Engineer: How does an antibody grip a site where acids and arginines lie among prolines, leucines and exposed backbone? The target is primosomal protein N' (replication factor Y), a superfamily II helicase from Enterobacterales, or possibly one domain of it.

Target sequence: MDAYCPDCQQPMVWRASDRQQGTQHSGNDQYYCEACQRDFLRLALCPECEPPLQVLRACGAENYLCTNGHGLISRSRVVVRYQPQ

Starting Fv: VH: EVQLVESGGGLEQPGGSLRLSCAGSGFTFSESALTWVRQAPGKGLEWVSSIGRSEDSTYYADSVKGRFTISRDNSKNTLYLQMNSLRAEDTAVYYCAKISYGVYSPKNPGEGMVWGQGTTVTVSS VL: DIVMTQSPLSLPVTPGEPASISCRSSQSLLYSTNVNFLDWYLQKSGQSPQLLIYLGSNRFSGVPDRFSGSGSGTDFTLKISRVEAEDVGFYYCMQVLQVSVTFGQGTKLEIK

Predicted complex (target, then binder):
């Protein structure tokens, strides 16, 4: 919903979530910029040290864990970046 | 233009000290994790130390723990590496790097990967 | 720390022939499907490292299409489909999953 293209700043359309069986890095959502005709992957990064957060999904909840010693990160503090595909 | 410029290298004796500086420009310095990487003559790249957006988030290679201290001054857009108890094996070119864990973006070039030109540290008797 | 292991460490190649460099990590670098936090760098003599491939398989701007990255999890490959004289230098894989980034030992690519 609140996804804006990093290249053109237009709203992007959500696509299916990336899902991976048996990993702790459960998927990030794909987004499509209609103006740029390009897909983007949403990455969740640590606000303290910048590397990617481990995304843990269970029972309808989504938790973000920094494995560089910052523990659980509240959703409002997550740094979001969009990688072009 | 996004730049990182290292300075402070030089010749020291074993047991001596040096402080390296890295001046950043063209990007939001305070929002970037920063890294020191070194390369001994004729050798490969070796990670030395990193600092997160938070100045308390510091990380060191085992080879430098207890001897080197990474710090940052966001008001001066400058990263530091204090090197104490220098050894001959610390001889290297030291690079400052902004390593992006995110997306290259033409609209936000400061969010890309940036390496400085390096500064040379020589430790010999 | 995540240990990165490259092979070969020395790679003499006849111009126009393909080259392949392998990189293995001690831990999975997979973040999501087709997203691995692994970069490839080329360092030419007297220069700072330059990015070739980011996040496993994405070619950086301006990098010729003869360079490609592949692999997932713990095993990665950089391929050069036709080596040119300008490709000479040291190649490094680097993990960017953790703040304590680590490098492979480097592969010296040279023309025989």
């Amino acid at each position: 919903m609140d996804a804006y293209c990093p290249d053109c700043q237009q709203p992007m359309v959500w696509r299916a979530s990336d899902r991976q069986q048996g990993t702790q890095h459960s998927g990030n959502d794909q987004y499509y910029c209609e103006a740029c005709q390009r897909d983007f992957l949403r990455l969740a990064l640590c606000p303290e040290c910048e590397p990617p957060l481990q995304v843990l999904r269970a029972c309808g909840a989504e938790n973000y864990l920094c494995t560089n010693g910052h523990g659980l990160i509240s959703r409002s503090r997550v740094v979001v970046r969009y990688q072009p595909q | 233009e996004v730049q990182l410029v290292e300075s402070g290298g030089g010749l020291e004796q074993p047991g001596g000290s040096l402080r390296l500086s890295c001046a950043g420009s063209g990007f939001t310095f305070s929002e970037s994790a920063l890294t020191w990487v070194r390369q001994a003559p004729g050798k490969g790249l070796e990670w030395v130390s990193s600092i997160g957006r938070s100045e308390d988030s510091t990380y060191y290679a085992d080879s430098v723990k207890g001897r080197f201290t990474i710090s940052r001054d966001n008001s001066k857009n400058t990263l530091y590496l204090q090197m104490n108890s220098l050894r001959a094996e610390d001889t290297a070119v030291y690079y400052c790097a902004k390593i992006s864990y995110g997306v290259y973006s033409p609209k936000n070039p400061g969010e890309g990967m940036v390496w400085g030109q390096g500064t040379t540290v020589t430790v010999s008797s | 720390d995540i240990v990165m292991t490259q092979s070969p460490l020395s790679l003499p190649v006849t111009p126009g022939e393909p080259a392949s460099i392998s990189c293995r990590s001690s831990q999975s670098l997979l973040y999501s499907t087709n997203v691995n936090f692994l970069d490839w760098y080329l360092q030419k003599s007297g220069q700072s490292p330059q990015l070739l491939i980011y996040l496993g398989s994405n070619r950086f701007s301006g990098v010729p299409d003869r360079f490609s990255g592949s692999g997932s999890g713990t095993d990665f490959t950089l391929k050069i489909s036709r080596v040119e004289a300008e490709d000479v230098g040291f190649y490094y894989c680097m993990q960017v999953l953790q703040v304590s980034v680590t490098f492979g030992q480097g592969t010296k690519l040279e023309i025989k």

Analyst: The structures and binding effects are all predicted rather than measured, and could be mistaken. Numbering is sequential along each chain. Binder residues carry VH or VL; unprefixed residues are the target's.

Engineer: Is complex formation favoured or disfavoured by VH R53Y and Y104L with VL S32L and V96N?

Analyst: Disfavoured in the prediction, with no reliable pose. VH Arg53 has a salt bridge to Glu50 that tyrosine cannot replace, while the other replaced residues only graze the target. Losing that charge is a plausible cause, though not isolated.

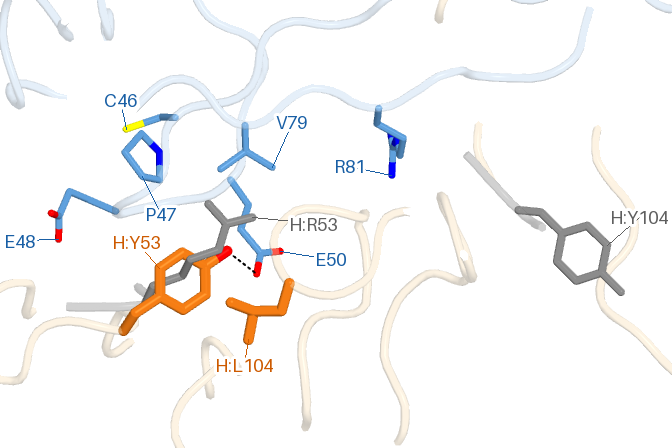
VH R53Y and Y104L with Glu48, Glu50 and Arg81, showing old side chains in gray, new ones in orange and target residues in blue. Here and below, any dashes link polar atoms that lie close in one sampled model; the text counts only contacts that most of the models share.

Engineer: True or false: VH S57H weakens binding.

Analyst: True, as predicted. VH Ser57 in CDR-H2 hydrogen-bonds to His70, and the variant cannot be placed confidently. A rigid ring may fit poorly there.

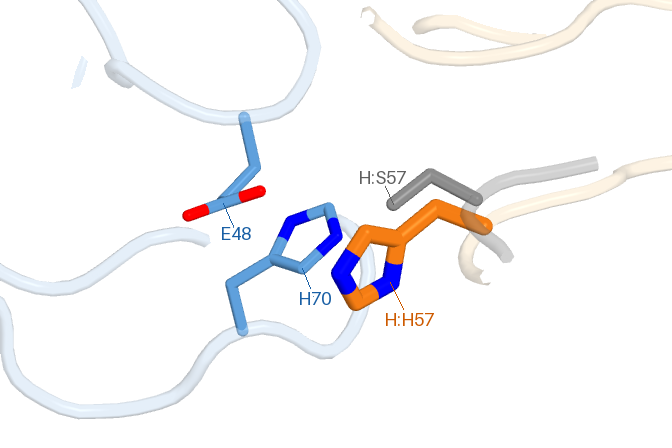
VH S57H with Glu48 and His70.

Engineer: Is binding lower or higher after VL S32H?

Analyst: Neither; predicted binding is essentially the same. This CDR-L1 position trades glancing contact with Asn28 and Leu41 for a brush with Val55, while VL Tyr31 and VL Phe37 leave Leu43. The starting design remains the running best.

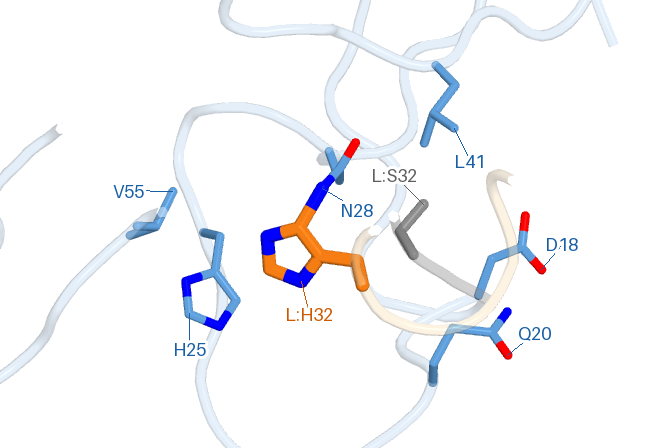
VL S32H with Asn28, Leu41 and Val55.

Engineer: Do VH S54T, Y101D and S105V with VL V99L favour or disfavour the complex?

Analyst: They are predicted to disfavour it, and no dependable pose emerges. VH Tyr101 in CDR-H3 originally rests against Glu50, Pro51 and Pro52, where aspartate seems unsuitable. However, the other replaced residues hydrogen-bond to Glu48, Pro6 and Asn68, so blame may be shared.

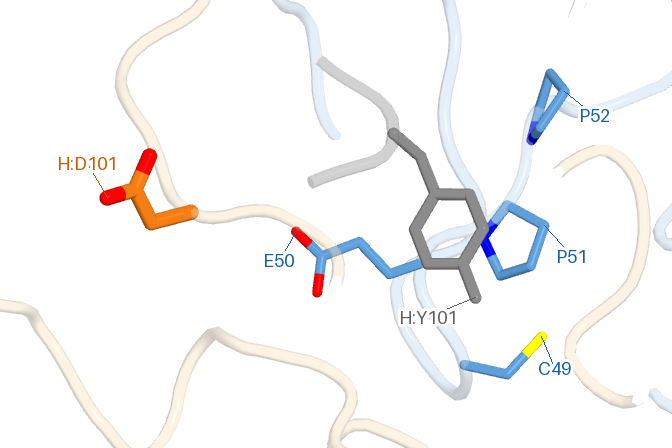
VH Y101D, laid onto the earlier pose, with Glu50, Pro51 and Pro52.

Engineer: True or false: VH Y101D alone makes a weaker binder.

Analyst: True, in the model, again without a trustworthy pose. Aspartate probably costs twice, removing a ring that covers the prolines and bringing negative charge beside Glu50.

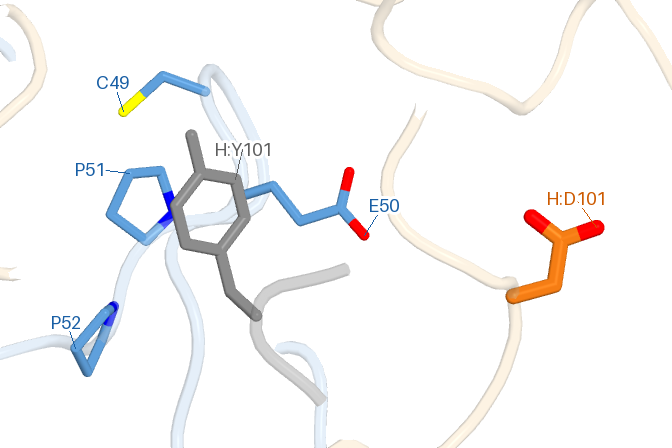
VH Y101D, overlaid on the earlier pose, with Cys49 through Pro52.

Engineer: Is binding lower or higher after VH S54Y, Y59A and Y101D with VL Y31N?

Analyst: Lower, by prediction, with placement uncertain. Besides the unfavourable aspartate, this variant removes the VH Tyr59 ring from Asn68 and the VL Tyr31 ring from Leu43 and Pro52. Their separate costs are unknown.

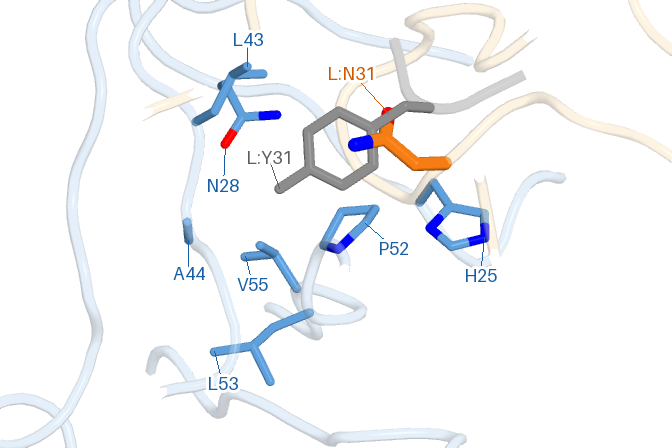
VL Y31N, laid onto the earlier pose, with Leu43, Ala44, Pro52 and Leu53.

Engineer: Is the complex favoured or disfavoured by VH Y101W and M113T with VL S32G and T33N?

Analyst: Neither, as modelled, so none is kept. VH Trp101 retains the tyrosine's contacts and reaches Leu45, suggesting room for a larger ring. The other positions touch the target lightly at most.

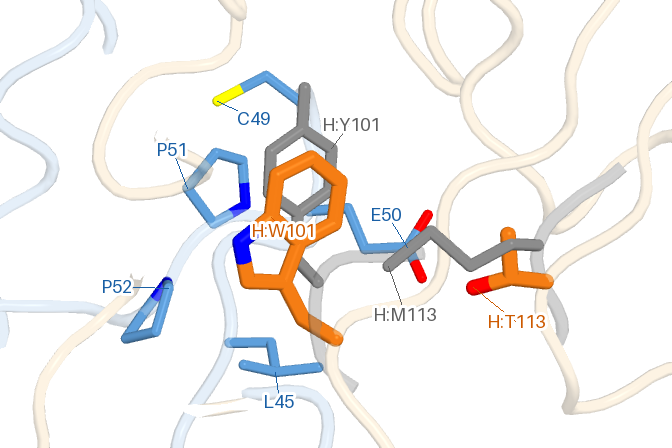
VH Y101W and M113T with Leu45, Glu50, Pro51 and Pro52.

Engineer: True or false: VH R53W, Y101L, G102E and K107R together weaken binding.

Analyst: True, by prediction, and no convincing pose results. Tryptophan cannot keep the Glu50 salt bridge, and glutamate adds bulk where VH Gly102 skims Leu45 and Arg81. Either could contribute.

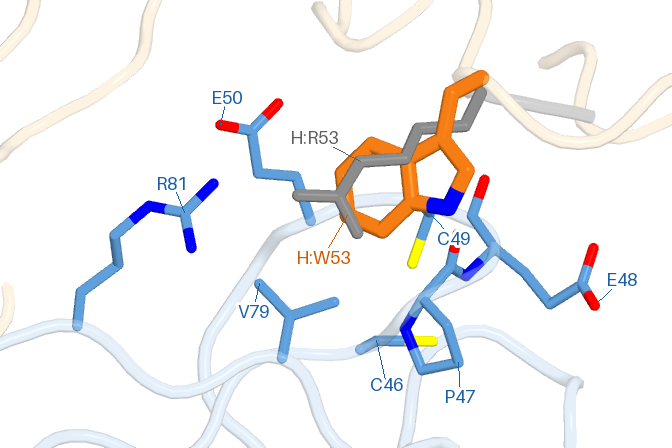
VH R53W, laid onto the earlier pose, with Pro47, Glu48 and Glu50.

Engineer: Is binding lower or higher after VH S32K and P106K with VL Y31L and S32T?

Analyst: Essentially the same in the model. VH Lys32 gains a salt bridge to Glu50 but sits near Arg81, and VH Lys106 approaches Arg38. VL Leu31 still meets Pro52 but lacks the tyrosine's hydrogen bonds to the Ala44 and Leu53 backbone. Gains and losses may cancel.

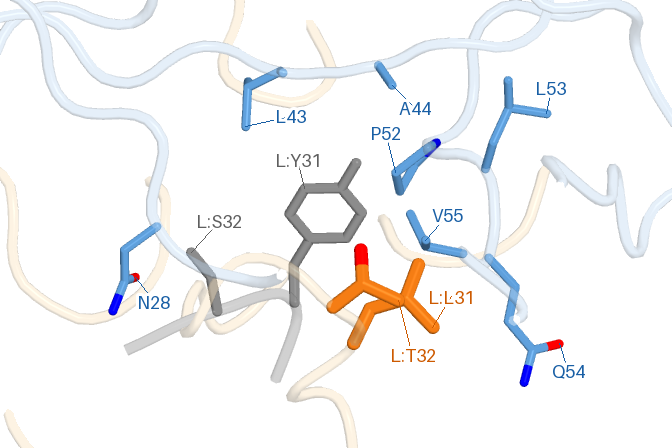
VL Y31L and S32T with Ala44, Pro52, Leu53 and Gln54.

Engineer: Do VH A33F, S57N and K107E with VL T33Y favour or disfavour the complex?

Analyst: Neither; computed formation is about unchanged. VH Phe33 lies against Cys49 and Glu50, VH Asn57 keeps the His70 hydrogen bond, and VL Tyr33 covers Asp18, Gln30 and Leu41. Perhaps offsetting this, VH Glu107 leaves Asp7 and VH Tyr59 leaves Asn68.

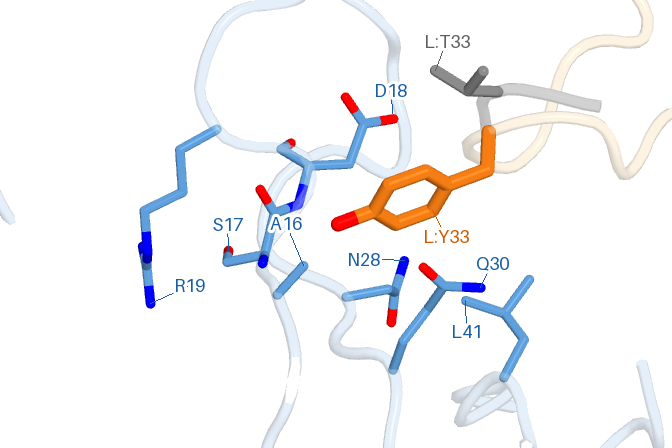
VL T33Y with Asp18, Gln30 and Leu41.

Engineer: True or false: VH K107Y weakens binding.

Analyst: False; predicted binding barely shifts. The CDR-H3 lysine's hydrogen bond to the Asp7 backbone disappears, as does the salt bridge from VH Glu111 to Arg81. Neither seems essential.

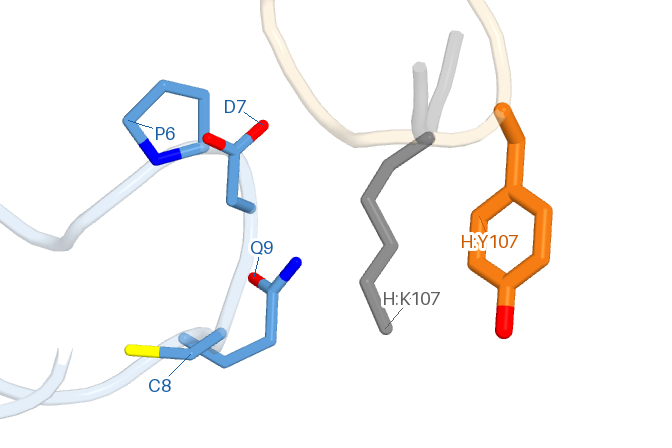
VH K107Y with Pro6 and Asp7.

Engineer: Is binding lower or higher after VL L30I?

Analyst: Neither, as predicted. Both side chains lack lasting target contact at this CDR-L1 position, and the VH Glu111 salt bridge again goes without evident cost.

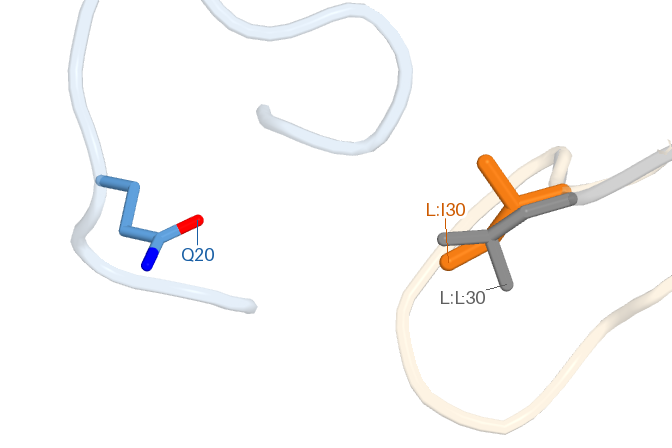
VL L30I with Gln20.

Engineer: Is the complex favoured or disfavoured by VL L30N?

Analyst: Neither, in the model. Asparagine reaches Thr23, while that same salt bridge is lost. The running best is still the starting design.

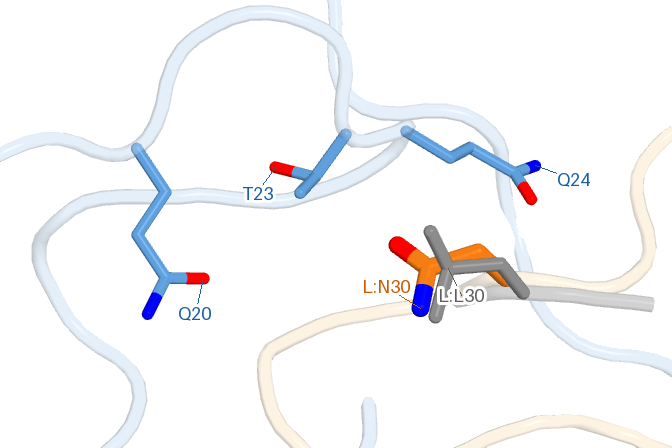
VL L30N with Gln20, Thr23 and Gln24.

Engineer: True or false: VH Y101R makes a weaker binder.

Analyst: False; it is predicted to bind more strongly and becomes the running best. Arginine keeps contact with Glu50 and Pro51, exchanges Pro52 for Leu45, and hydrogen-bonds through its backbone to Arg81. VH Tyr59 also gains a bond to His70. A long, positive side chain plausibly suits a nonpolar patch beside an acid, although no salt bridge appears.

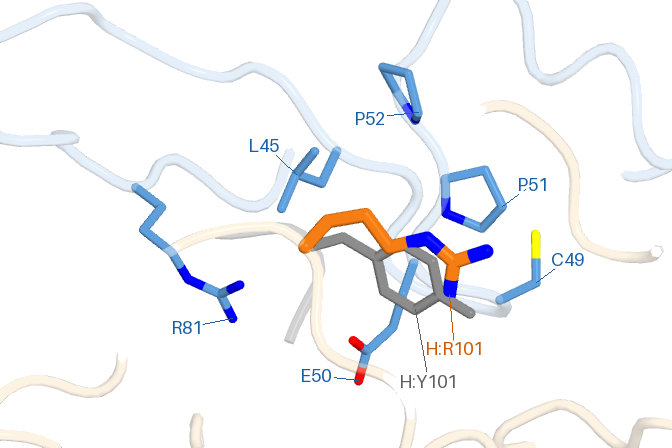
VH Y101R with Leu45, Glu50, Pro51 and Arg81.

Engineer: From there, is binding lower or higher after VH A33M, R101F and K107S with VL T33Y?

Analyst: Lower, by prediction, so VH Arg101 stays. Phenylalanine meets Glu50 and Pro51 but loses Leu45 and the Arg81 bond. That may outweigh new hydrogen bonds from VH Ser107 to Asp7 and VL Tyr33 to Ser17, though no substitution is isolated.

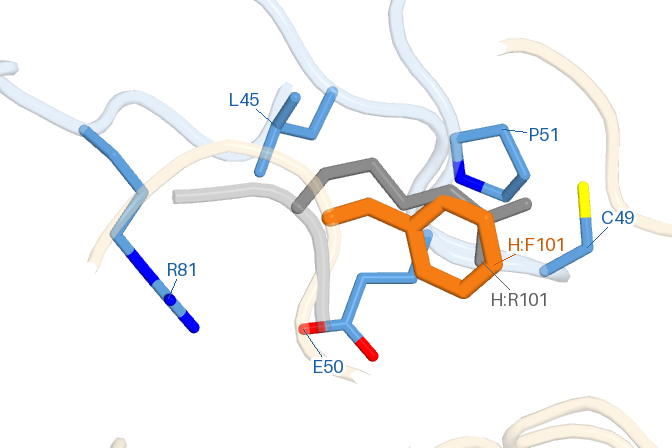
VH R101F with Leu45, Glu50, Pro51 and Arg81.

Engineer: Is complex formation favoured or disfavoured by VL S32G, N34G, F60A and V96S?

Analyst: Strongly favoured in the prediction, and all four join the running best. The pose shifts. VL Gly32 bonds backbone to backbone with Gly22, where serine only skimmed Asp29 and Leu41. VL Gly34 and VL Ser96 touch lightly, and VL Ala60 has no lasting contact. The backbones of VH Gly102 and VH Pro109 gain bonds to Arg81, while VH Arg101 loses its packing.

Glycines may let CDR-L1 settle against the target, but VL S32G also appeared in a neutral variant, so credit belongs to the combination.

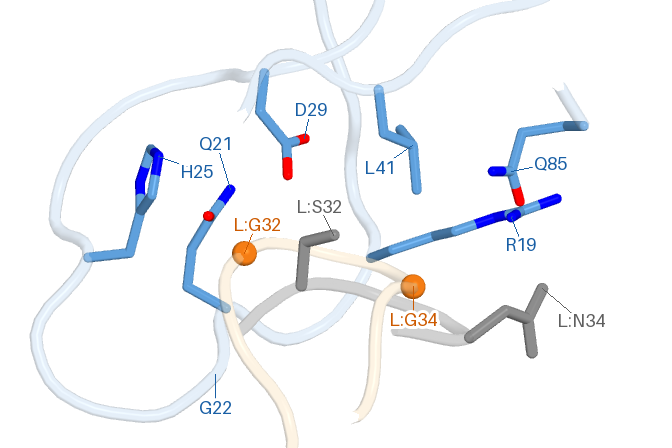
VL S32G and N34G with Gly22, Asp29, Leu41 and Gln85.

Engineer: True or false: VH R101Y, N108D and M113I with VL T33Y weaken binding.

Analyst: True; predicted binding falls sharply, and none is kept. The pose moves again. VL Thr33 hydrogen-bonds to Asp29 and Gln30 in the running best, whereas tyrosine offers only a backbone bond to Asn28. VH Tyr104 also leaves Pro6 and Pro84. Since VL T33Y was tolerated in an earlier combination, any cost may depend on the pose. The substituted VH positions make too little contact to explain the drop directly.

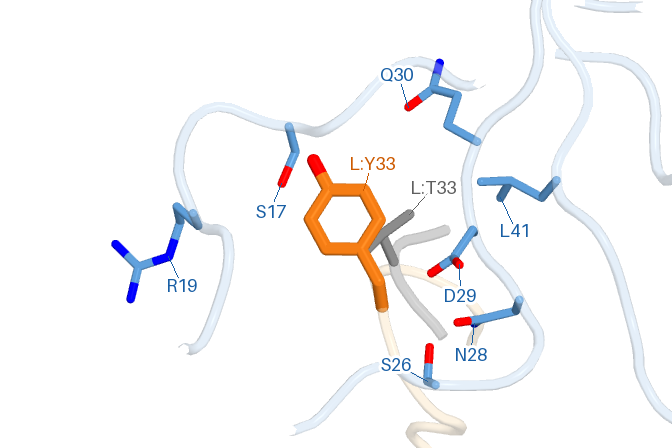
VL T33Y with Arg19, Asn28, Asp29 and Gln30.

Engineer: Is binding lower or higher after VH A33H and S54N with VL T33E and V35H?

Analyst: Far lower, as modelled, with no credible pose, so the running best stands. VL Glu33 could repel Asp29. Histidines could crowd the places where VH Ala33 meets Cys49 and VL Val35 nestles against Leu41 and Leu43.

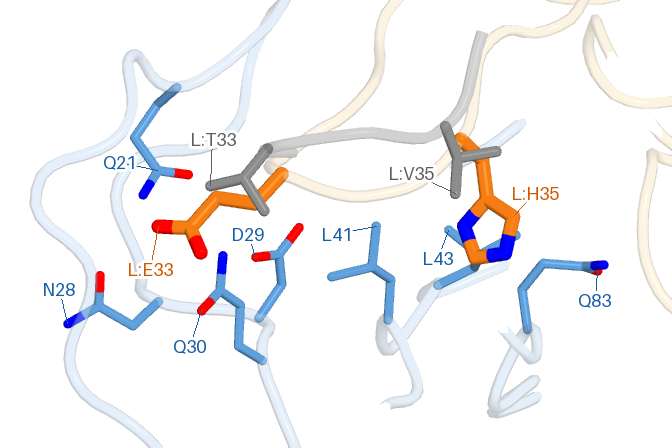
VL T33E and V35H, laid onto the earlier pose, with Asp29, Gln30, Leu41 and Leu43.

Engineer: Which design is best overall?

Analyst: The one carrying VH Y101R with VL S32G, N34G, F60A and V96S. It is predicted to bind far better than the start, with moderate confidence in its interface.

Its sequence: VH: EVQLVESGGGLEQPGGSLRLSCAGSGFTFSESALTWVRQAPGKGLEWVSSIGRSEDSTYYADSVKGRFTISRDNSKNTLYLQMNSLRAEDTAVYYCAKISRGVYSPKNPGEGMVWGQGTTVTVSS VL: DIVMTQSPLSLPVTPGEPASISCRSSQSLLYGTGVNFLDWYLQKSGQSPQLLIYLGSNRASGVPDRFSGSGSGTDFTLKISRVEAEDVGFYYCMQSLQVSVTFGQGTKLEIK

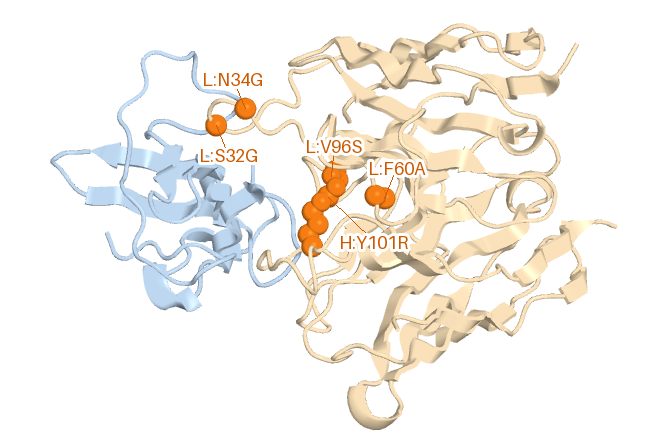
The final complex, with the target pale blue, the binder pale orange and side chains that differ from the start as orange spheres.

Engineer: What does this target want from a binder?

Analyst: The predictions favour backbone hydrogen bonds supported by nonpolar packing. In VH, that means a compact polar residue at 57 for His70, tyrosine at 59 for Asn68 and His70, and the backbone of 53 and 54 against Glu48. CDR-H3 offers its backbone to Arg81 and VH Tyr104 to Pro6 and Pro84. Arginine is favoured at VH 101, although its final contacts do not explain why.

In VL, they favour tyrosine at 31 against Leu43 and Pro52, threonine at 33 for Asp29 and Gln30, and a small hydrophobic residue at 35 against Leu41 and Leu43. Glycines at VL 32 and 34 are supported only as part of a group.

Single substitutions argue against aspartate at VH 101 and histidine at VH 57. With less certainty, combined ones argue against aromatics replacing VH Arg53 and, in the final pose, bulky or acidic residues at VL 33.